Mutations in a nanobody designed against a Bacillota helix-turn-helix protein

A phenylalanine on a helix, just past the end of a short strand, marked the modelled binding site on the target, a helix-turn-helix protein from Bacillota. Nothing was measured in the laboratory; every structure and every outcome was a computed prediction.

Target sequence: MQMNLKELLEKEGKSVYWLKHETNISHGTIYKMVNNETKMISFDNLEKICKALKCTPNDVFGYKV

Starting nanobody (VHH) sequence: QVQLQESGGGLVQAGGSLRLSCTTSGFTFSILMESWFRQAPGEEREFVGAIDRSTGRTYYADSVKGRFTISRDNAKNTFYLQMNSLKTEDTAVYYCAALSVFTDKGGKKFLAMYWGQGTQVTVSS

Folding the sequences together gives this model.
């Protein structure tokens, strides 16, 4: 699944470890998301990521508005 | 069984036009977004454009704005990428994709992305 999560973390100077603590999503799951290795994301996890990074789902999926 | 299939790729001269098609089938779940990505040799896959299935709103990468247009034919379950004013930099494998909602047996909702196999577009000078 193609996501911009790696780029969003780099832009904010944040680590996978930081995101794990902010979202309470497992480190393994976040690592797979950063490497575009996931097949799907729950709406709950998407909301947690967007809240932590103060971004929108469009930012996560790379759709430019 | 979910399938996306691209067609319409080929060789075209710079300044020319080409229309890609993507036919979707086997979706028992709602499709939210239909999109095009491309990948040139040795490069990362890049976003080209998307259409929101519910609103019809379209989105484009800056590199293709004003030259590429996405449209949809609801009756044919097909969406298109019209590529005009083609440049050699547009040479890539073009992939269509669908972002869909999946609901499990417990009612929990997920987003999943499904991909076509790709079609080659080659722009010669």
């Amino acid at each position: 699944m193609q996501m911009n999560l790696k780029e969003l973390l780099e832009k904010e100077g944040k680590s996978v470890y930081w995101l794990k603590h902010e979202t309470n999503i497992s480190h393994g799951t976040i690592y797979k998301m950063v490497n575009n290795e996931t097949k799907m994301i729950s709406f709950d996890n998407l909301e947690k990521i967007c809240k932590a990074l103060k971004c929108t789902p469009n930012d996560v999926f790379g759709y430019k508005v | 069984q979910v399938q996306l299939q691209e067609s319409g790729g080929g060789l075209v001269q710079a300044g020319g036009s080409l229309r890609l098609s993507c036919t979707t089938s086997g979706f028992t779940f709602s499709i939210l977004m239909e999109s095009w990505f491309r990948q040139a040799p040795g490069e990362e896959r890049e976003f080209v454009g998307a259409i929101d299935r519910s609103t019809g709103r379209t989105y484009y990468a800056d590199s293709v704005k004003g030259r590429f247009t996405i449209s949809r034919d609801n009756a044919k379950n097909t969406f298109y990428l019209q590529m005009n004013s083609l440049k050699t930099e547009d040479t890539a494998v073009y992939y269509c994709a669908a972002l869909s909602v999946f609901t499990d047996k417990g009612g929990k909702k997920f987003l999943a992305m499904y991909w076509g196999q790709g079609t080659q577009v080659t722009v010669s000078s």

Residues were numbered sequentially along each chain, not by an antibody scheme. In the starting model, the binder's CDR3 loop ran along target strand M40–S42 and surrounded the phenylalanine, F43, with V101, K109 and L111. Nearby, binder L99 rested on target F61, while binder M33, F47 and A50 gathered around target Y63. All mutations were in the binder, and each variant was built on and compared with the reference, meaning the best design up to that point.

The V101F variant looked like a step backward in the prediction. In the reference, this CDR3 valine lay against target F43; with phenylalanine, the binder could not be placed reliably. Aromatic rings can pack well together, but there may have been too little room for another here.

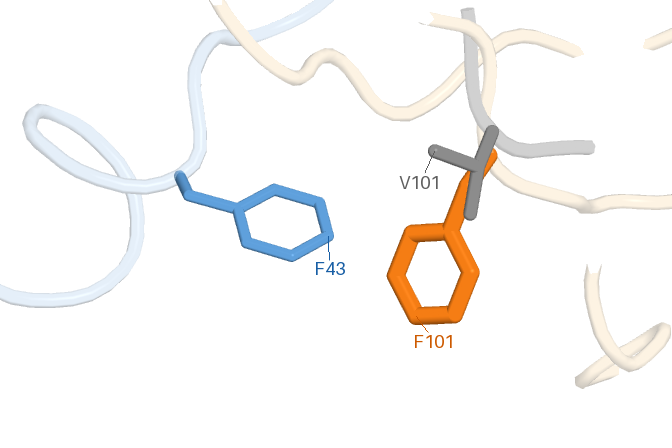
V101F beside target F43, with the old side chain in gray, the new one in orange and target residues in blue. Each close-up shows one of several predicted models, with close polar atoms joined by dashes; the text goes by what most predictions agree on, which may be fewer bonds.

With M33L, the binder was predicted to hold the target more loosely. The CDR1 methionine had touched target Y63, and the variant gave no dependable model of the complex. Branched leucine may have fitted the ring less well than flexible methionine.

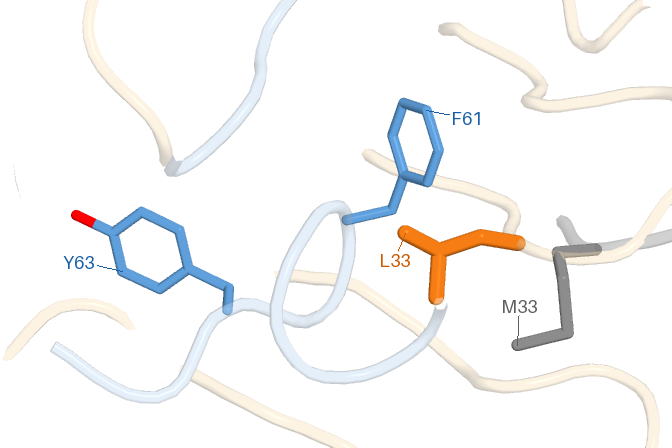
M33L with target F61 and Y63.

The computed outcome of K109V, F110M and A112D together was a less stable complex. In CDR3, K109 had lain against target F43 and shared a backbone hydrogen bond with it, F110 had covered target M40, I41 and S42, and A112 had grazed target K39 and M40. The variant's binding geometry was uncertain, and no single mutation could be blamed.

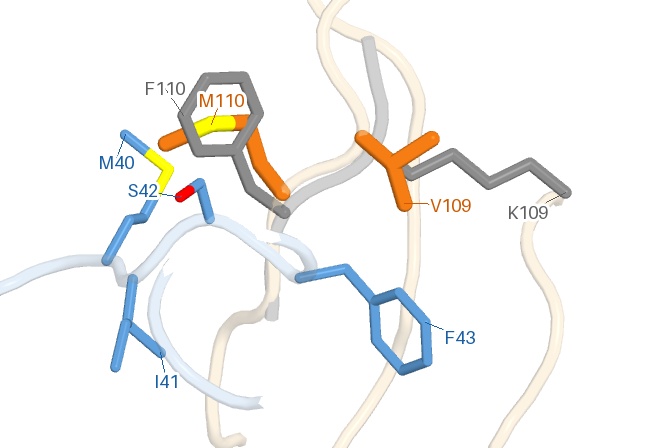
F110M and K109V with target M40, I41, S42 and F43.

F110V alone was classified as reducing predicted affinity. The phenylalanine had spread across target M40–S42, whereas the valine variant had no well-defined placement. A short, branched side chain probably could not cover the same length of strand.

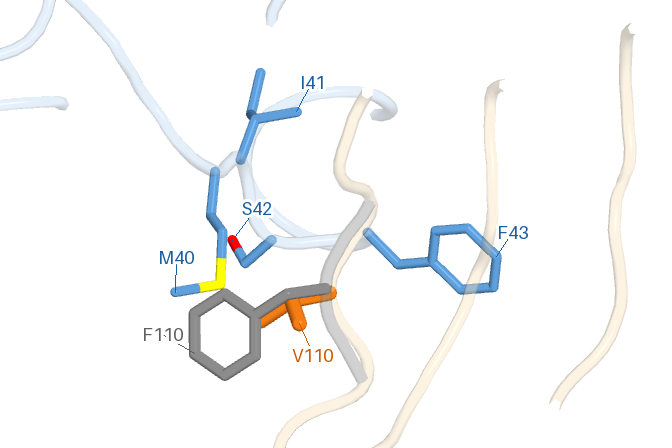
F110V with target residues M40 to F43.

When it came to A50G with F110V, modelled binding got worse. The pair removed a CDR2 methyl group that met target Y63 as well as the ring over the target strand, and no trustworthy arrangement emerged. Since F110V was unfavorable alone, the glycine's effect remained unknown.

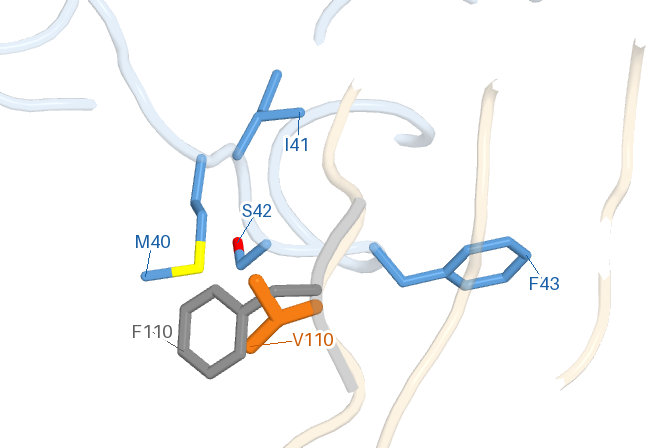
F110V in the double mutant, with target M40, I41, S42 and F43.

Against the reference, the variant carrying K108E and L111M was expected to bind more weakly. In CDR3, K108 had only brushed target S42, but L111 had contacted target F43 and F61 while its backbone bonded to that of target I41. That made position 111 the likelier cause, although no reliable structure was available to support this.

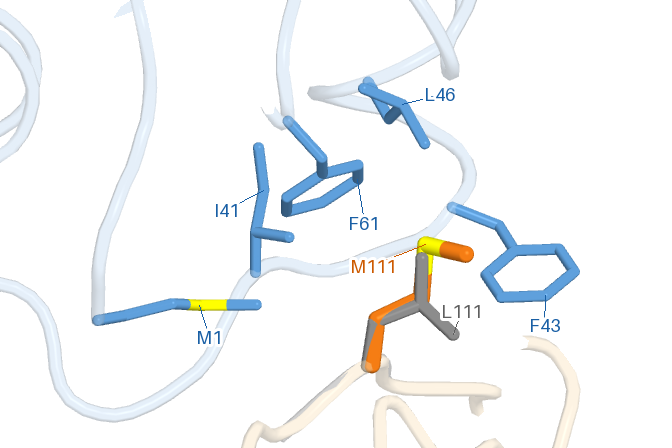
L111M with target M1, I41, F43, L46 and F61.

The combination of Y59F, F110M and A112V looked like a predicted setback. Y59 in CDR2 had rested on target K64 and V65, and it lost its hydroxyl while the other mutations reshaped the surface facing the target strand. The complex was too uncertain to show which change mattered.

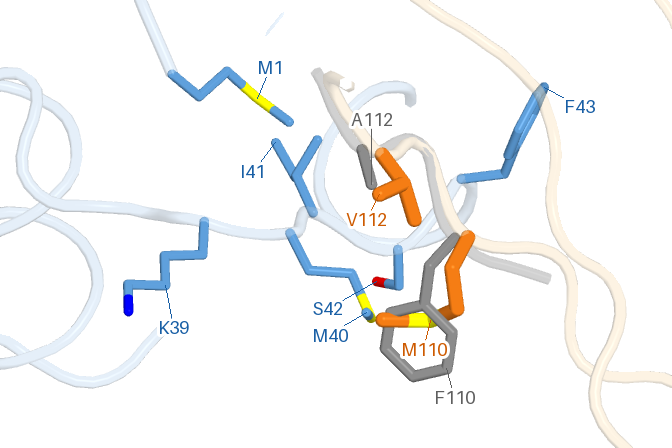
F110M and A112V with target M1 and K39 to F43.

With V101F, K108N and A112R, the modelled hold on the target was looser. The variant repeated the unfavorable enlargement beside target F43 and altered two residues at the fringe of the interface. It had no convincing placement, for which V101F alone may have been enough.

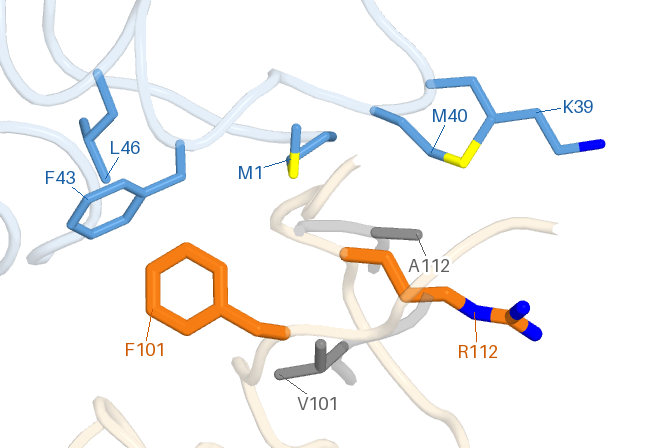
V101F and A112R with target M1, K39, M40, F43 and L46.

T55S with F110Y was predicted to destabilize the complex. T55 in CDR2 had made no lasting target contact, while tyrosine added a hydroxyl to the ring over target M40–S42. The new contacts could not be established, leaving the cost of these conservative changes unexplained. The starting design remained the reference.

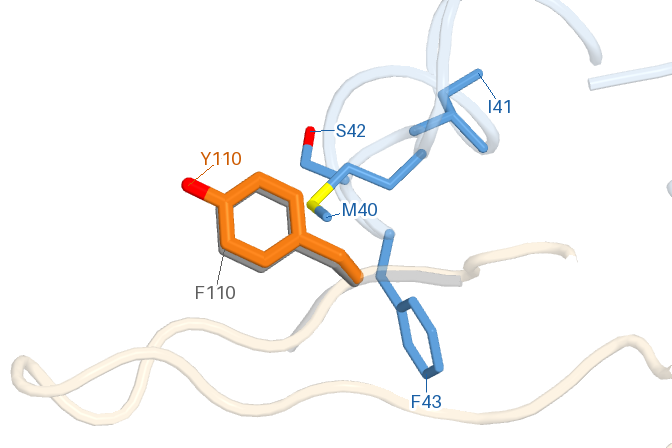
F110Y with target M40, I41, S42 and F43.

The pair F29S and M113Q was classified as enhancing predicted affinity and became the reference. Position 29 in CDR1 had no persistent target contact before or after. In CDR3, M113 had only skimmed target M1, Q2, K39 and Y63, whereas Q113 settled against M1, hydrogen-bonded to the Q2 backbone and formed a main-chain bond with K39. Binder Y59 lost contact with target V65. Glutamine's amide plausibly secured this end of the loop, although a contribution from F29S could not be excluded.

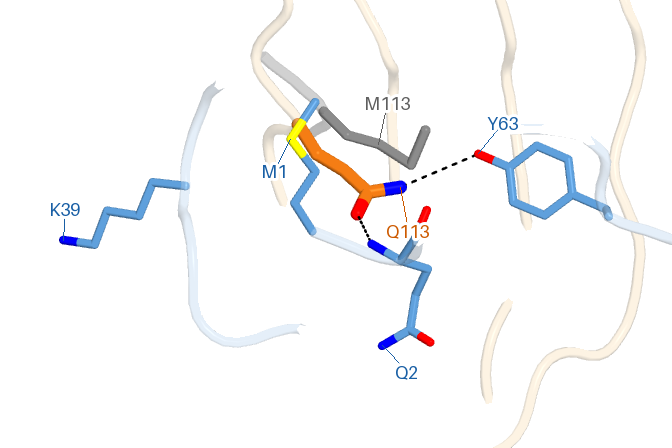
M113Q with target M1, Q2, K39 and Y63.

As for L111V, computed binding stayed about where it was, and the mutation was not kept. Valine preserved the backbone bond to target I41 and the contacts with F43 and F61, and also touched target M1. The smaller hydrophobic residue apparently did much the same job.

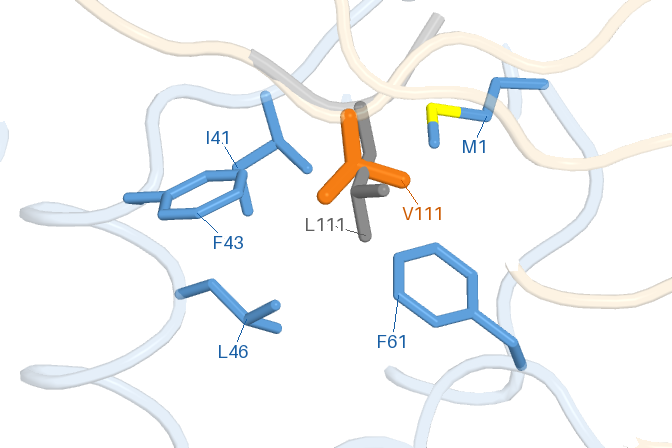
L111V with target M1, I41, F43, L46 and F61.

Compared with the reference, the F110M variant was predicted to bind more tightly, and it was carried forward. Methionine covered target M40, I41 and S42 as phenylalanine had, perhaps following the strand more easily. Elsewhere, binder F47 reached target K64 and binder Y59 regained target V65, but binder Q113 lost its bond to target K39 and binder E44 approached the like-charged target E7. These mixed changes did not clearly explain the gain. The earlier losses involving F110M presumably reflected the accompanying mutations or the different background.

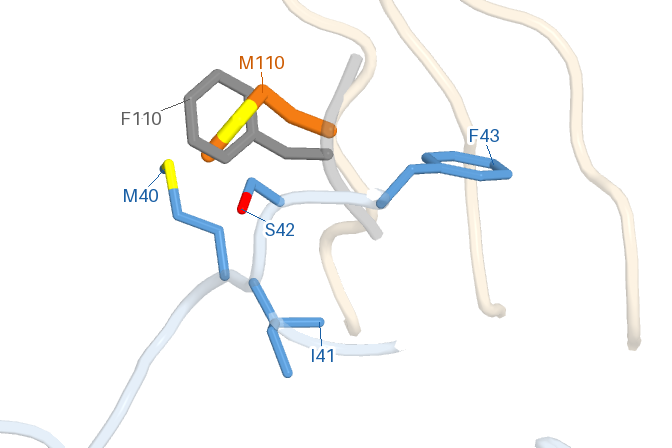
F110M with target M40, I41, S42 and F43.

M110Y with L111Y looked like an improvement in the model and became the reference. Y110 kept the contacts along target M40–S42. Y111 retained leucine's backbone bond and its packing against target I41, F43 and F61, and extended to target L46; binder A112 also closed onto target M40. Fuller occupation of this hydrophobic patch was a reasonable explanation, but neither tyrosine was tested alone.

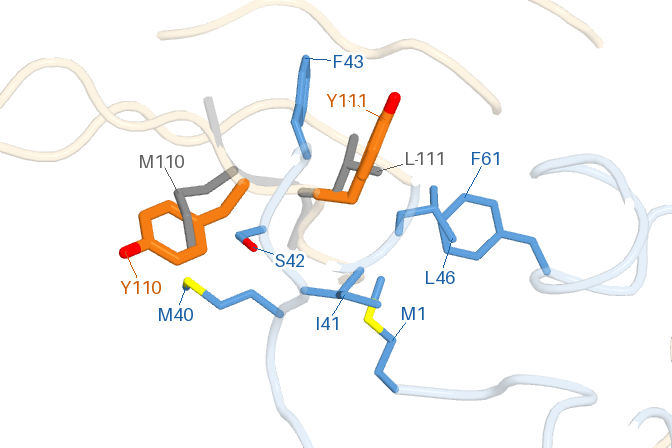
L111Y and M110Y with target M1, M40 to F43, L46 and F61.

With F102Y, K108R and Y111L, the binder was expected to bind more loosely. Either ring at CDR3 position 102 lay on target M40, and R108 lacked even lysine's faint contact with target S42. Leucine at 111 kept the backbone bond but gave up packing against target I41 and L46, which suggested that tyrosine's reach had been useful.

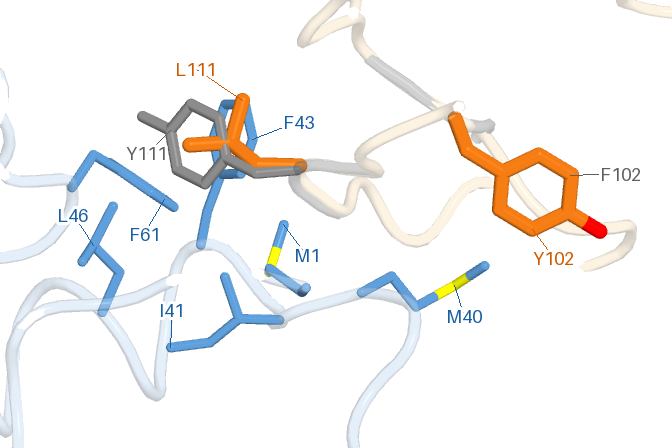
Y111L and F102Y with target M1, M40, I41, F43, L46 and F61.

The predicted outcome of Y59H with Y111M was a far less stable complex. Binder position 59 exchanged contact with target V65 for Y63. M111 held the backbone bond and still met target F43 and F61 but, like leucine, lost the packing on I41 and L46. The large decline may have come from disturbing both regions at once.

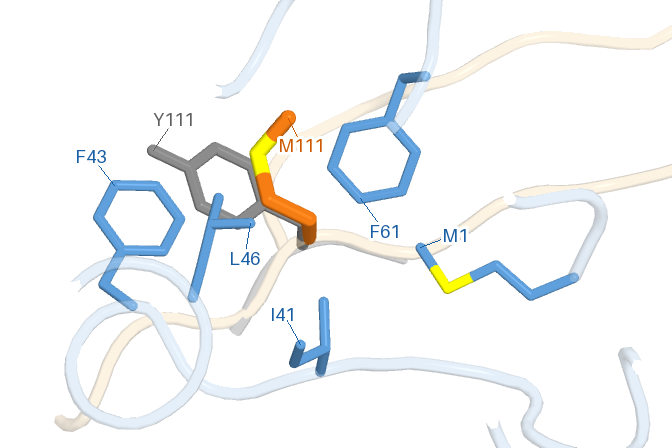
Y111M with target M1, I41, F43, L46 and F61.

The set M33V, Y110Q and A112Y was classified as strongly reducing predicted affinity. In the reference, M33 met target Y63, Y110 covered the target strand and A112 sat against target M40. The variant could not be positioned with confidence. A shortened side chain at 33, a more polar one at 110 and crowding at 112 were all possible causes.

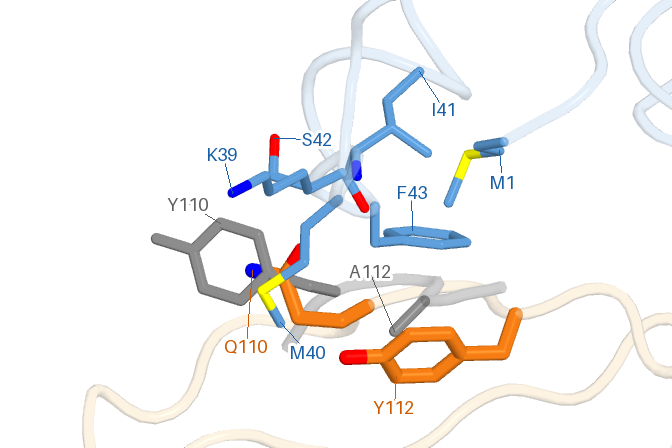
Y110Q and A112Y with target M1 and K39 to F43.

When it came to S100A, V101I and K109R, modelled binding got better, and all three CDR3 mutations were kept. Position 100 stayed without a steady target contact, I101 lay on target F43 as valine had, and R109 preserved lysine's packing and backbone bond with F43. Binder framework residue K65 gained a hydrogen bond to the backbone of target V65. The unchanged local contacts did not explain the gain, though isoleucine may have fitted more snugly without phenylalanine's bulk.

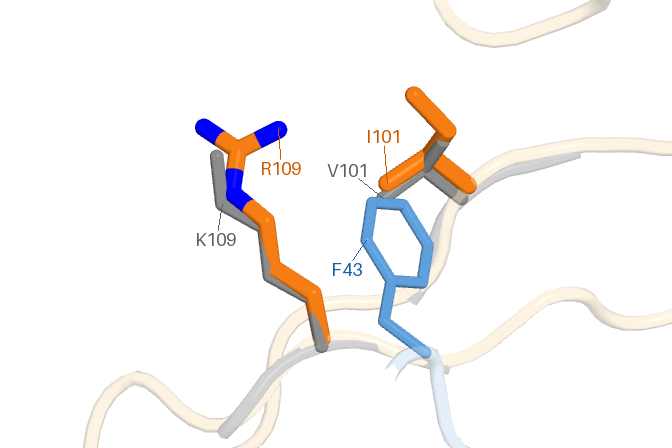
K109R and V101I with target F43.

This variant was the best overall, with a confidently modelled interface and far better predicted binding than the starting design. It differed from the start by F29S, S100A, V101I, K109R, F110Y, L111Y and M113Q.

Final sequence: QVQLQESGGGLVQAGGSLRLSCTTSGFTSSILMESWFRQAPGEEREFVGAIDRSTGRTYYADSVKGRFTISRDNAKNTFYLQMNSLKTEDTAVYYCAALAIFTDKGGKRYYAQYWGQGTQVTVSS

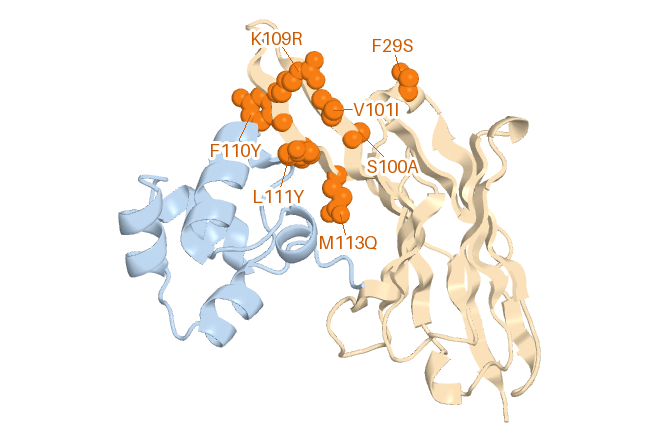
The final complex, with the target in pale blue, the binder in pale orange and side chains that differ from the start as orange spheres.

The predictions favored a CDR3 that paired its backbone with the target, binder 109 with F43, 111 with I41 and 113 with K39, while covering the adjoining hydrophobic surface. At binder position 111, the best designs had a tyrosine long enough to reach target L46 as well as I41, F43 and F61. Position 110 suited a side chain able to span the strand, methionine or tyrosine once F29S and M113Q were present. Target F43 was best served by an aliphatic residue at binder 101 and a long-stemmed one, such as arginine, at 109, while glutamine at 113 offered a hydrogen bond to the target's N-terminal backbone. Around target Y63–V65, the favored binder retained M33, F47, A50 and Y59.

The clearest changes to avoid, each tested alone on the starting design, were phenylalanine at 101, valine at 110 and leucine at 33. Replacing the small A112, changing Y59, putting glutamine at 110 and shortening Y111 were also disfavored by the predictions, but only in combination with other mutations, so their individual costs remained uncertain.